The target was a bacterial protein containing a DUF6036 domain. Its binding site combined an exposed β-strand, a neighboring loop and a helical surface bearing acidic side chains.

Target sequence: MLAKDFSDMLCALNDAGVDYLVVGAFALAAHGNVRATGDIDIWVRPTPDNAQKVWNALEIFGAPRRGMSVEDFCNLDIVFQIGVAPFRIDLLTAIDGVEFPDAWQNRLETSFGEIDLAVIGRRELLVNKKASGRPKDLVDAAWLESQNG

Starting minibinder, 85 residues: MSDEEIKKELEKIKDKINEFYNIKVEPVGKGSKGGPKLRIKRTSSREIRKLMAEADRVSKKFKEDPKASRKEALKFIKEAKKKLQ

Predicted starting complex, target first:
């Protein structure tokens, strides 16, 4: 079950036709490792066409865009965080160790309740966790390896 | 109210709604271009977020077809002013 702001954002992204992949803790949850989290991490394809769709989704969602431009969603050096207490939404253009086109091909298409969403595949999530390399990421990587049987 | 007055009121409301967002920028590492990688944080209440979404939707409809959306725009302006007082 998703927080209302998370479902609102996913609906806005879907309505605008954005290519995105849920990553991070919610991706782990989609792969069977459910734990409490206050954040959802959403990786958007960093191309001009997709950036315009992200821009349109932010209008639908109600995030103010002042101080940003469409080109920021092609910029690999920006993370956009929308905070509505107590939950936060990160929009990312890059993650460690994985390129978007490769991850897109192996995505998991699933649903939480009535909301369809795309999630990074297990293999690419593992690569990402190993590349990030923080102690918590290596714990997640070990878990992902143990679940493959 | 004229169409021009409605357009002005809608823009004023969007400006006021933006004042309720807290915006912070923080570095989170080194960027690919020699400067820092940045996190842009934007926070507000859910009520304010929904008001912004409605303002954008109403403004877009009014720009596309003022005659068909006039009543909705006037109703929104009245309600938004109450919420922002």
């Amino acid at each position: 079950m998703l927080a209302k702001d998370f479902s609102d954002m996913l609906c806005a992204l879907n309505d605008a036709g954005v290519d995105y992949l849920v990553v991070g803790a919610f991706a782990l949850a989609a792969h069977g490792n459910v734990r409490a989290t206050g954040d959802i991490d959403i990786w958007v394809r960093p191309t001009p066409d997709n950036a315009q769709k992200v821009w349109n989704a932010l209008e639908i969602f109600g995030a103010p865009r002042r101080g940003m431009s469409v080109e920021d969603f092609c910029n690999l050096d920006i993370v956009f965080q929308i905070g509505v207490a107590p939950f936060r939404i990160d929009l990312l253009t890059a993650i460690d160790g994985v390129e978007f086109p490769d991850a897109w091909q192996n995505r998991l298409e699933t649903s939480f309740g009535e909301i369809d969403l795309a999630v990074i595949g297990r293999r690419e999530l593992l690569v990402n966790k190993k590349a990030s390399g923080r102690p918590k990421d290596l714990v997640d990587a070990a878990w992902l390896e143990s679940q493959n049987g | 109210m004229s169409d021009e007055e409605i357009k002005k009121e809608l823009e004023k409301i969007k400006d006021k709604i933006n004042e309720f967002y807290n915006i912070k920028v923080e570095p989170v590492g080194k960027g690919s271009k020699g400067g820092p990688k940045l996190r842009i944080k934007r926070t507000s209440s859910r009520e304010i977020r929904k008001l912004m979404a409605e303002a954008d939707r109403v403004s877009k409809k009014f720009k596309e077809d003022p005659k068909a959306s006039r009543k909705e725009a006037l109703k929104f302006i009245k309600e938004a002013k109450k919420k922002l007082q």

All structures and binding effects described here came from computation rather than measurement. In the starting model, the binder's second strand paired with target residues D77 to G83, while its second helix faced target D5, D8 and E59. Each design was made from, and compared with, the best one so far, called the reference.

## Design 1: Y21F+S45P

Both mutations lay in binder loops. Y21 had rested on target P64 and hydrogen-bonded to the backbone of G62, while S45 only grazed V84. The pair was expected to hurt binding. No reliable binding geometry emerged, so the loss of the tyrosine hydroxyl could not be separated from proline's restriction of the backbone.

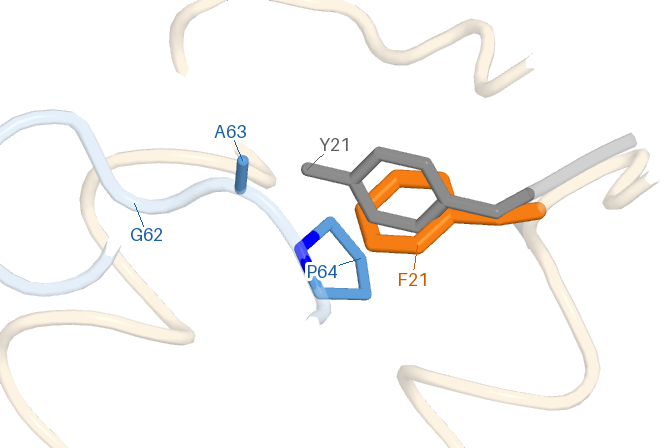
Y21F beside target G62, A63 and P64, with the old side chain gray, the new one orange and target residues blue. Only one of the repeated predictions is pictured each time, with dashes for its possible hydrogen bonds; only those that persist from model to model count as bonds in the text.

## Design 2: L38K+A53T

Binder L38, in the second strand, had made backbone hydrogen bonds with target D77 and V79. A53, in the second helix, lightly touched target E59 to G62. These mutations were expected to hurt, and the binder's placement became uncertain. Lysine can make the same backbone bonds as leucine, so any cost at position 38 presumably arose from its side chain.

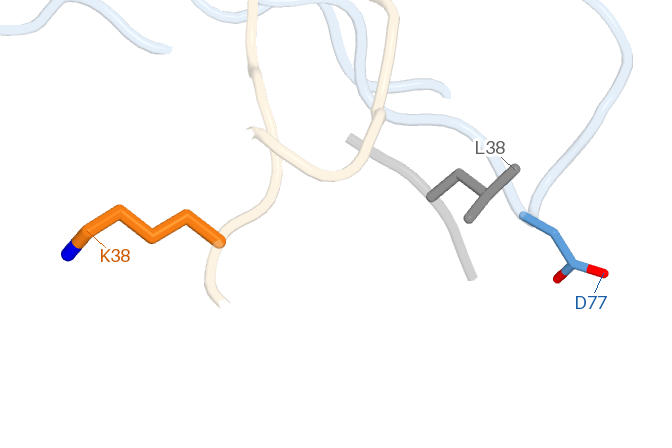
L38K near target D77, with the variant superimposed on the reference.

## Design 3: N18L+V28I

N18, in the binder's first helix, had brushed target P64 and R66, and V28, in the first strand, had no lasting contact. Together the mutations were expected to help. L18 packed against P64 and R66, I28 reached target V79, and binder E11 gained a salt bridge to R66. Added nonpolar surface probably suited the proline and valine opposite. Both mutations entered the reference.

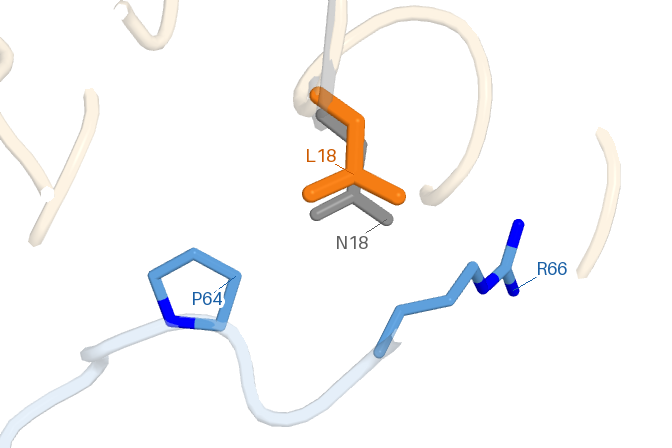
N18L beside target P64 and R66.

## Design 4: L18F+L38K

Two binder leucines were replaced: L18, which lay against target P64 and R66, and L38, which paired with D77 and V79. The change was expected to hurt badly. Without a dependable model of the complex, an oversized ring and a misplaced charge both remained possible causes.

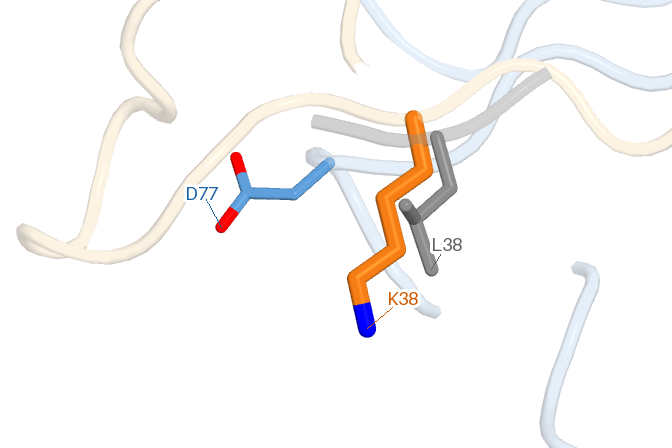
L38K next to target D77.

## Design 5: K33A+R49V

Binder loop residue K33 had scarcely met target D77. R49, in the second helix, formed salt bridges with target D5 and D8, hydrogen-bonded to the F61 backbone and lay against F61 and G62. This combination was expected to hurt severely, and it yielded no clear bound arrangement. Valine has neither arginine's charge nor its reach, making R49V the likelier cause.

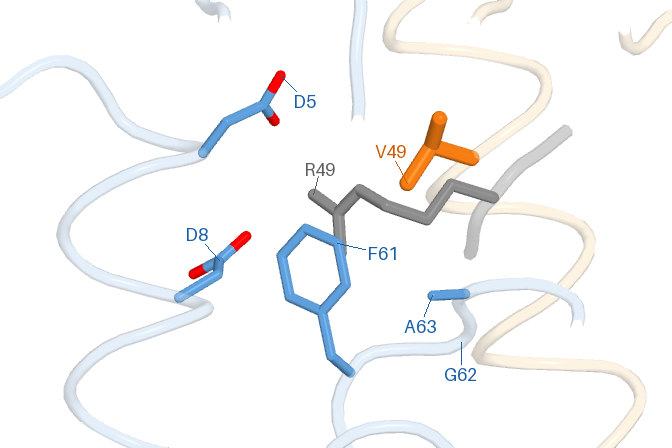
R49V among target D5, D8, F61 and G62.

## Design 6: L38R+R49K

Binder L38 had paired with the target strand, and R49 had linked target D5 and D8 to the F61 backbone. Replacing them was expected to hurt greatly. The new contacts could not be established. Lysine preserves the charge at position 49 but lacks the broad guanidinium group that can engage several partners, and the charge added at 38 may also have contributed.

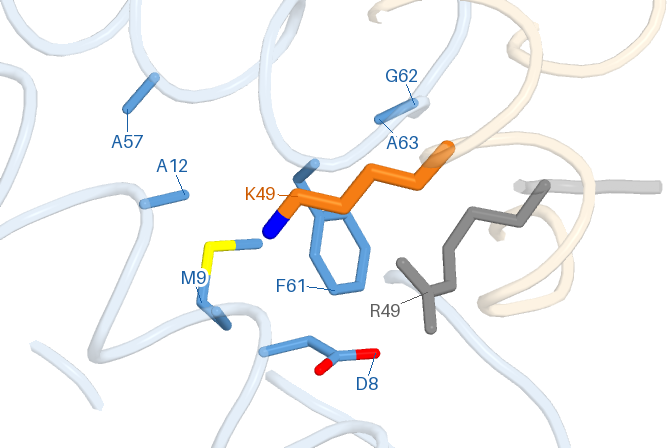
R49K near target D8, F61 and G62, with the variant overlaid on the reference.

## Design 7: D15R+L18V

In the binder's first helix, D15 had formed a salt bridge with target R66, and L18 had leaned on P64 and R66. The mutations were expected to hurt. Although no trustworthy complex was obtained, arginine would plausibly repel R66, and the shorter valine might fall short of P64.

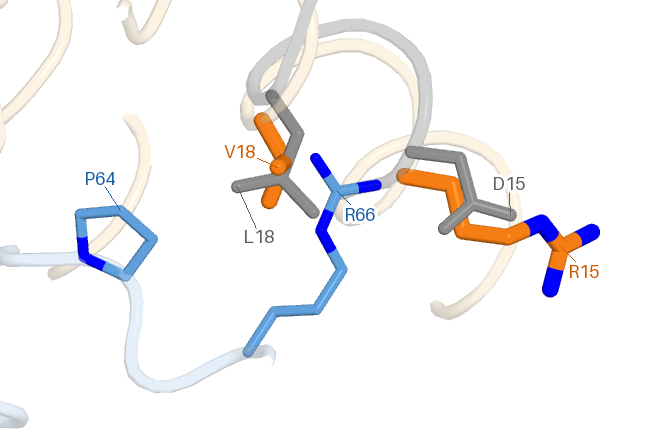
L18V and D15R beside target P64 and R66.

## Design 8: Y21F+D56N

Binder Y21 had contacted target G62 and P64, while D56, in the second helix, held its negative charge close to that of target E59. This pairing was expected to help substantially, and it became the reference.

F21 gave up the hydrogen bond but stayed on P64, and N56 hydrogen-bonded to the E59 backbone. Binder I40 gained packing with target M68, and R42 with F80 and I82, while binder E11 and T43 lost their contacts with R66 and G83. Relief of charge repulsion was the likeliest explanation, since Y21F had also appeared in the unfavorable design 1, but neither mutation was tested alone.

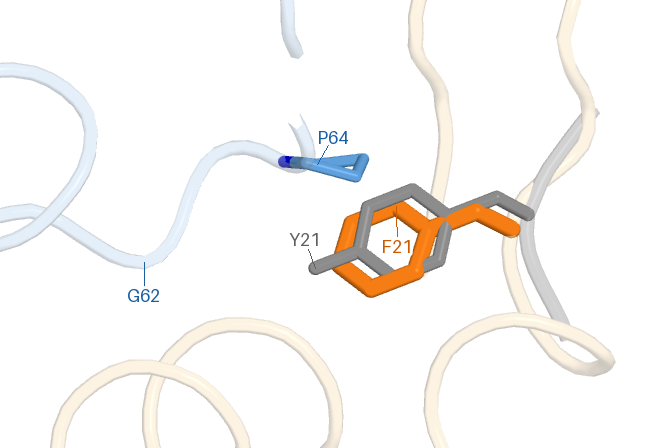
Y21F next to target G62 and P64.

## Design 9: I40K+K50L

Binder I40, in the pairing strand, had nestled against target M68, I78 and F80, with backbone bonds to V79 and Q81. K50, in the second helix, only skimmed target D8. The two mutations were expected to help, and both were carried forward.

K40 kept the backbone pairing and the I78 contact, trading M68 and F80 for a salt bridge with target D72 and a hydrogen bond to the G67 backbone. L50 remained peripheral. Lysine probably fitted because its hydrocarbon stem could cover I78 while its charged tip reached polar partners.

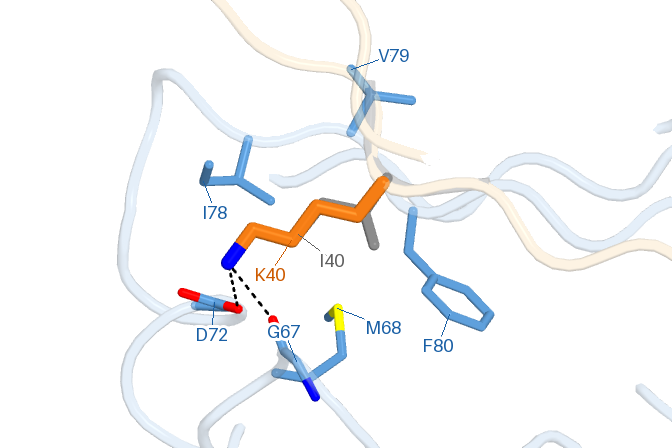
I40K among target G67, M68, D72, I78 and F80.

## Design 10: I28Q+R46G

Binder I28 had touched target V79, while R46 lay against K4 and formed salt bridges with D5 and D8. Mutating both was expected to hurt sharply, and the binding mode was left unresolved. Glycine cannot make those bridges and tends to destabilize helices, while glutamine is a poorer match for valine, so either could have been responsible.

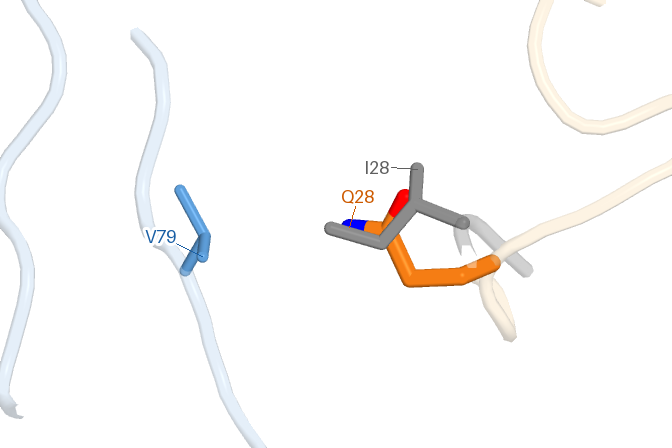
I28Q near target V79, with the variant superimposed on the reference.

## Design 11: R39K+R49K

Binder R39 had lain along target Q81, and R49 had engaged D5, D8, F61 and G62. Although charge was conserved, the substitutions were expected to hurt a great deal. No convincing complex was predicted, but the result suggested that arginine's shape or hydrogen bonding mattered in at least one position.

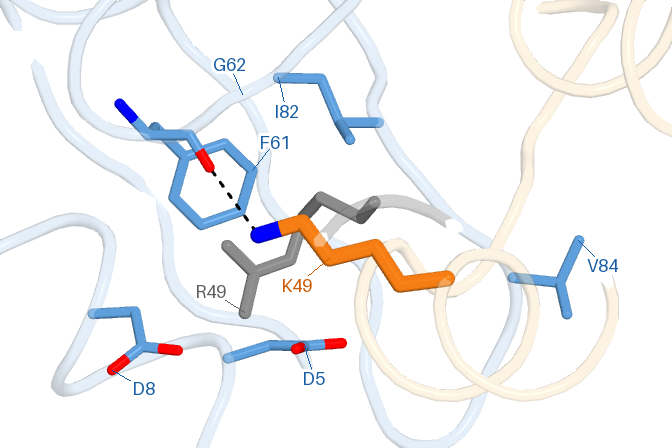
R49K beside target D5, D8, F61 and G62.

## Design 12: K40I+A53W

Binder K40 had reached target G67 and D72, and the small A53 sat at the fringe of E59 to G62. This design was expected to hurt binding considerably. I40 kept the strand pairing and packed against target I78 and F80 but lost lysine's polar contacts. W53 lay on F61 and hydrogen-bonded to the I60 backbone, while binder L38 lost its packing with I78. Tryptophan's bulk may have shifted the binder, compounding the loss of the salt bridge.

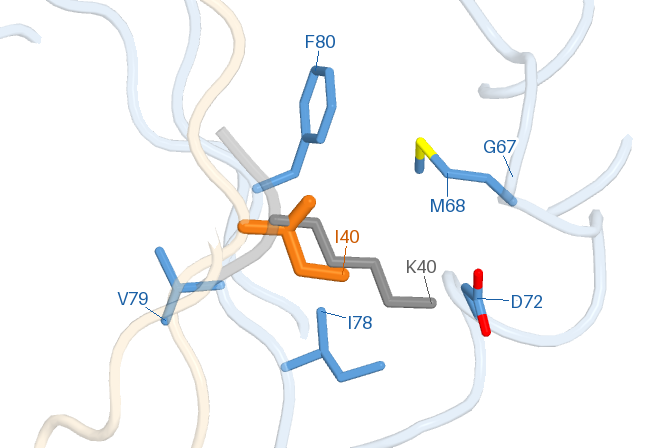
K40I among target G67, D72, I78 and F80.

## Design 13: K40E+R49K

Both binder residues had formed salt bridges, K40 with target D72 and R49 with D5 and D8. The mutations were expected to hurt heavily, and the binder could not be placed with confidence. Glutamate would probably repel D72, adding to any cost of losing the arginine.

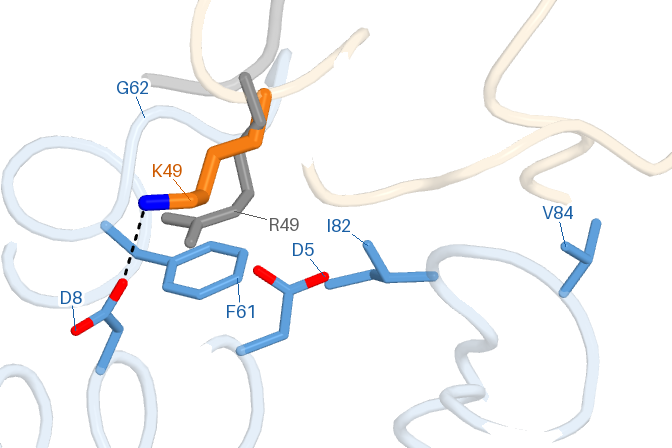
R49K near target D5, D8 and F61.

## Design 14: R49K+A53S

In the binder's second helix, R49 had bonded to target D5, D8 and F61, while A53 made only glancing contact nearby. These modest substitutions were expected to hurt markedly, leaving no well-defined complex. Serine's role was unknown, but R49K had now fared poorly with several different partners, pointing to a need for arginine itself.

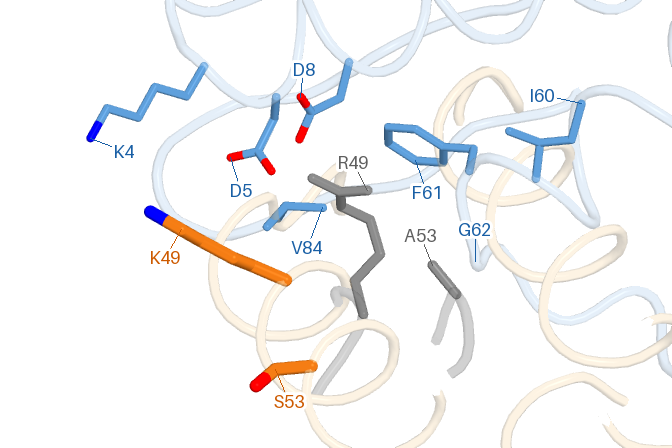
R49K and A53S near target D5, D8, I60 and F61, with the variant overlaid on the reference.

## Design 15: K40I+S44Y

Along the binder's second strand, K40 had contacted target G67, D72 and I78, while S44 hardly reached V84. The pair was expected to hurt. I40 packed against target M68, I78 and F80, and Y44 against I82 and G83. As in design 12, new packing apparently did not make up for lysine's polar bonds, although the tyrosine may have carried its own cost.

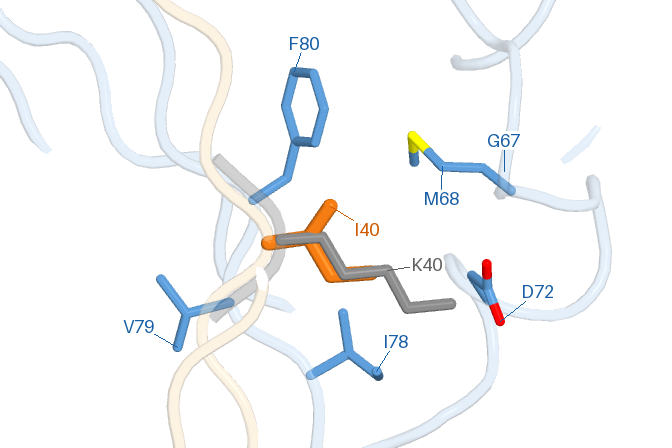
K40I beside target M68, D72, I78 and F80.

## Design 16: L38R+R42K

Binder L38 had paired with target D77 and V79 and touched I78. R42 had paired with Q81 and G83, hydrogen-bonded to the P64 and R66 backbones, and packed among P64, M68, F80 and I82. Changing both was expected to hurt severely. R38 retained only faint contact, K42 had no consistent partner, and binder K40 lost its packing against D72. The strand pairing seemed to have come loose at both ends.

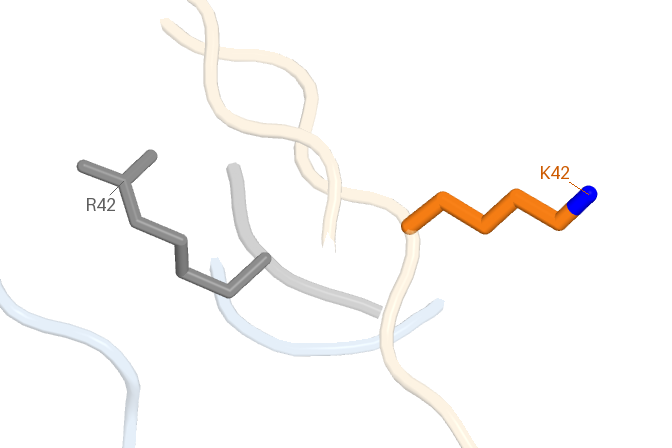
R42K, with the reference binder superimposed on the new pose and no target residue near enough to draw.

## What the target wanted from a binder

The best design overall was design 9, which carried N18L+Y21F+V28I+I40K+K50L+D56N and was predicted to bind far better than the start, with a confidently modelled interface.

Final sequence: MSDEEIKKELEKIKDKILEFFNIKVEPIGKGSKGGPKLRKKRTSSREIRLLMAEANRVSKKFKEDPKASRKEALKFIKEAKKKLQ

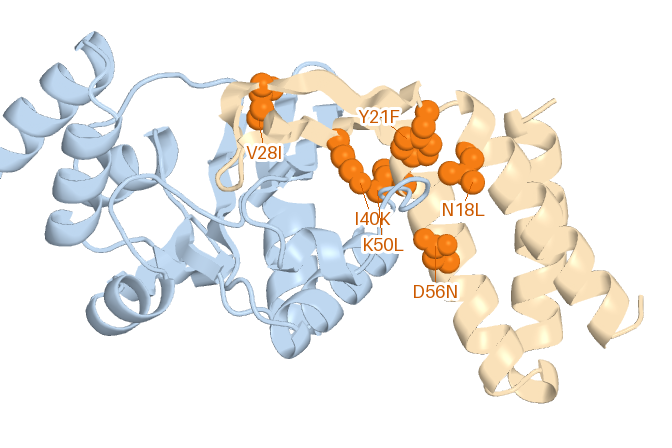
The final complex, with the target pale blue, the binder pale orange and side chains that differ from the start as orange spheres.

Because mutations came in pairs, preferences at single positions remained inferences. The predictions favored a binder strand paired with target D77 to G83, with leucine at 38 against I78, lysine at 40 reaching D72, and arginine at 42 bonding to the target loop. On the second helix they favored arginines at 46 and 49 opposite target D5 and D8, a small alanine at 53, and neutral asparagine at 56 beside E59. Nonpolar binder residues completed the interface, with L18 and F21 on target P64 and I28 on V79.

The predictions argued against a positive charge at binder position 15 or 38, an acid at 40 or 56, and the loss of the interface arginines, even to lysine, most consistently at 49.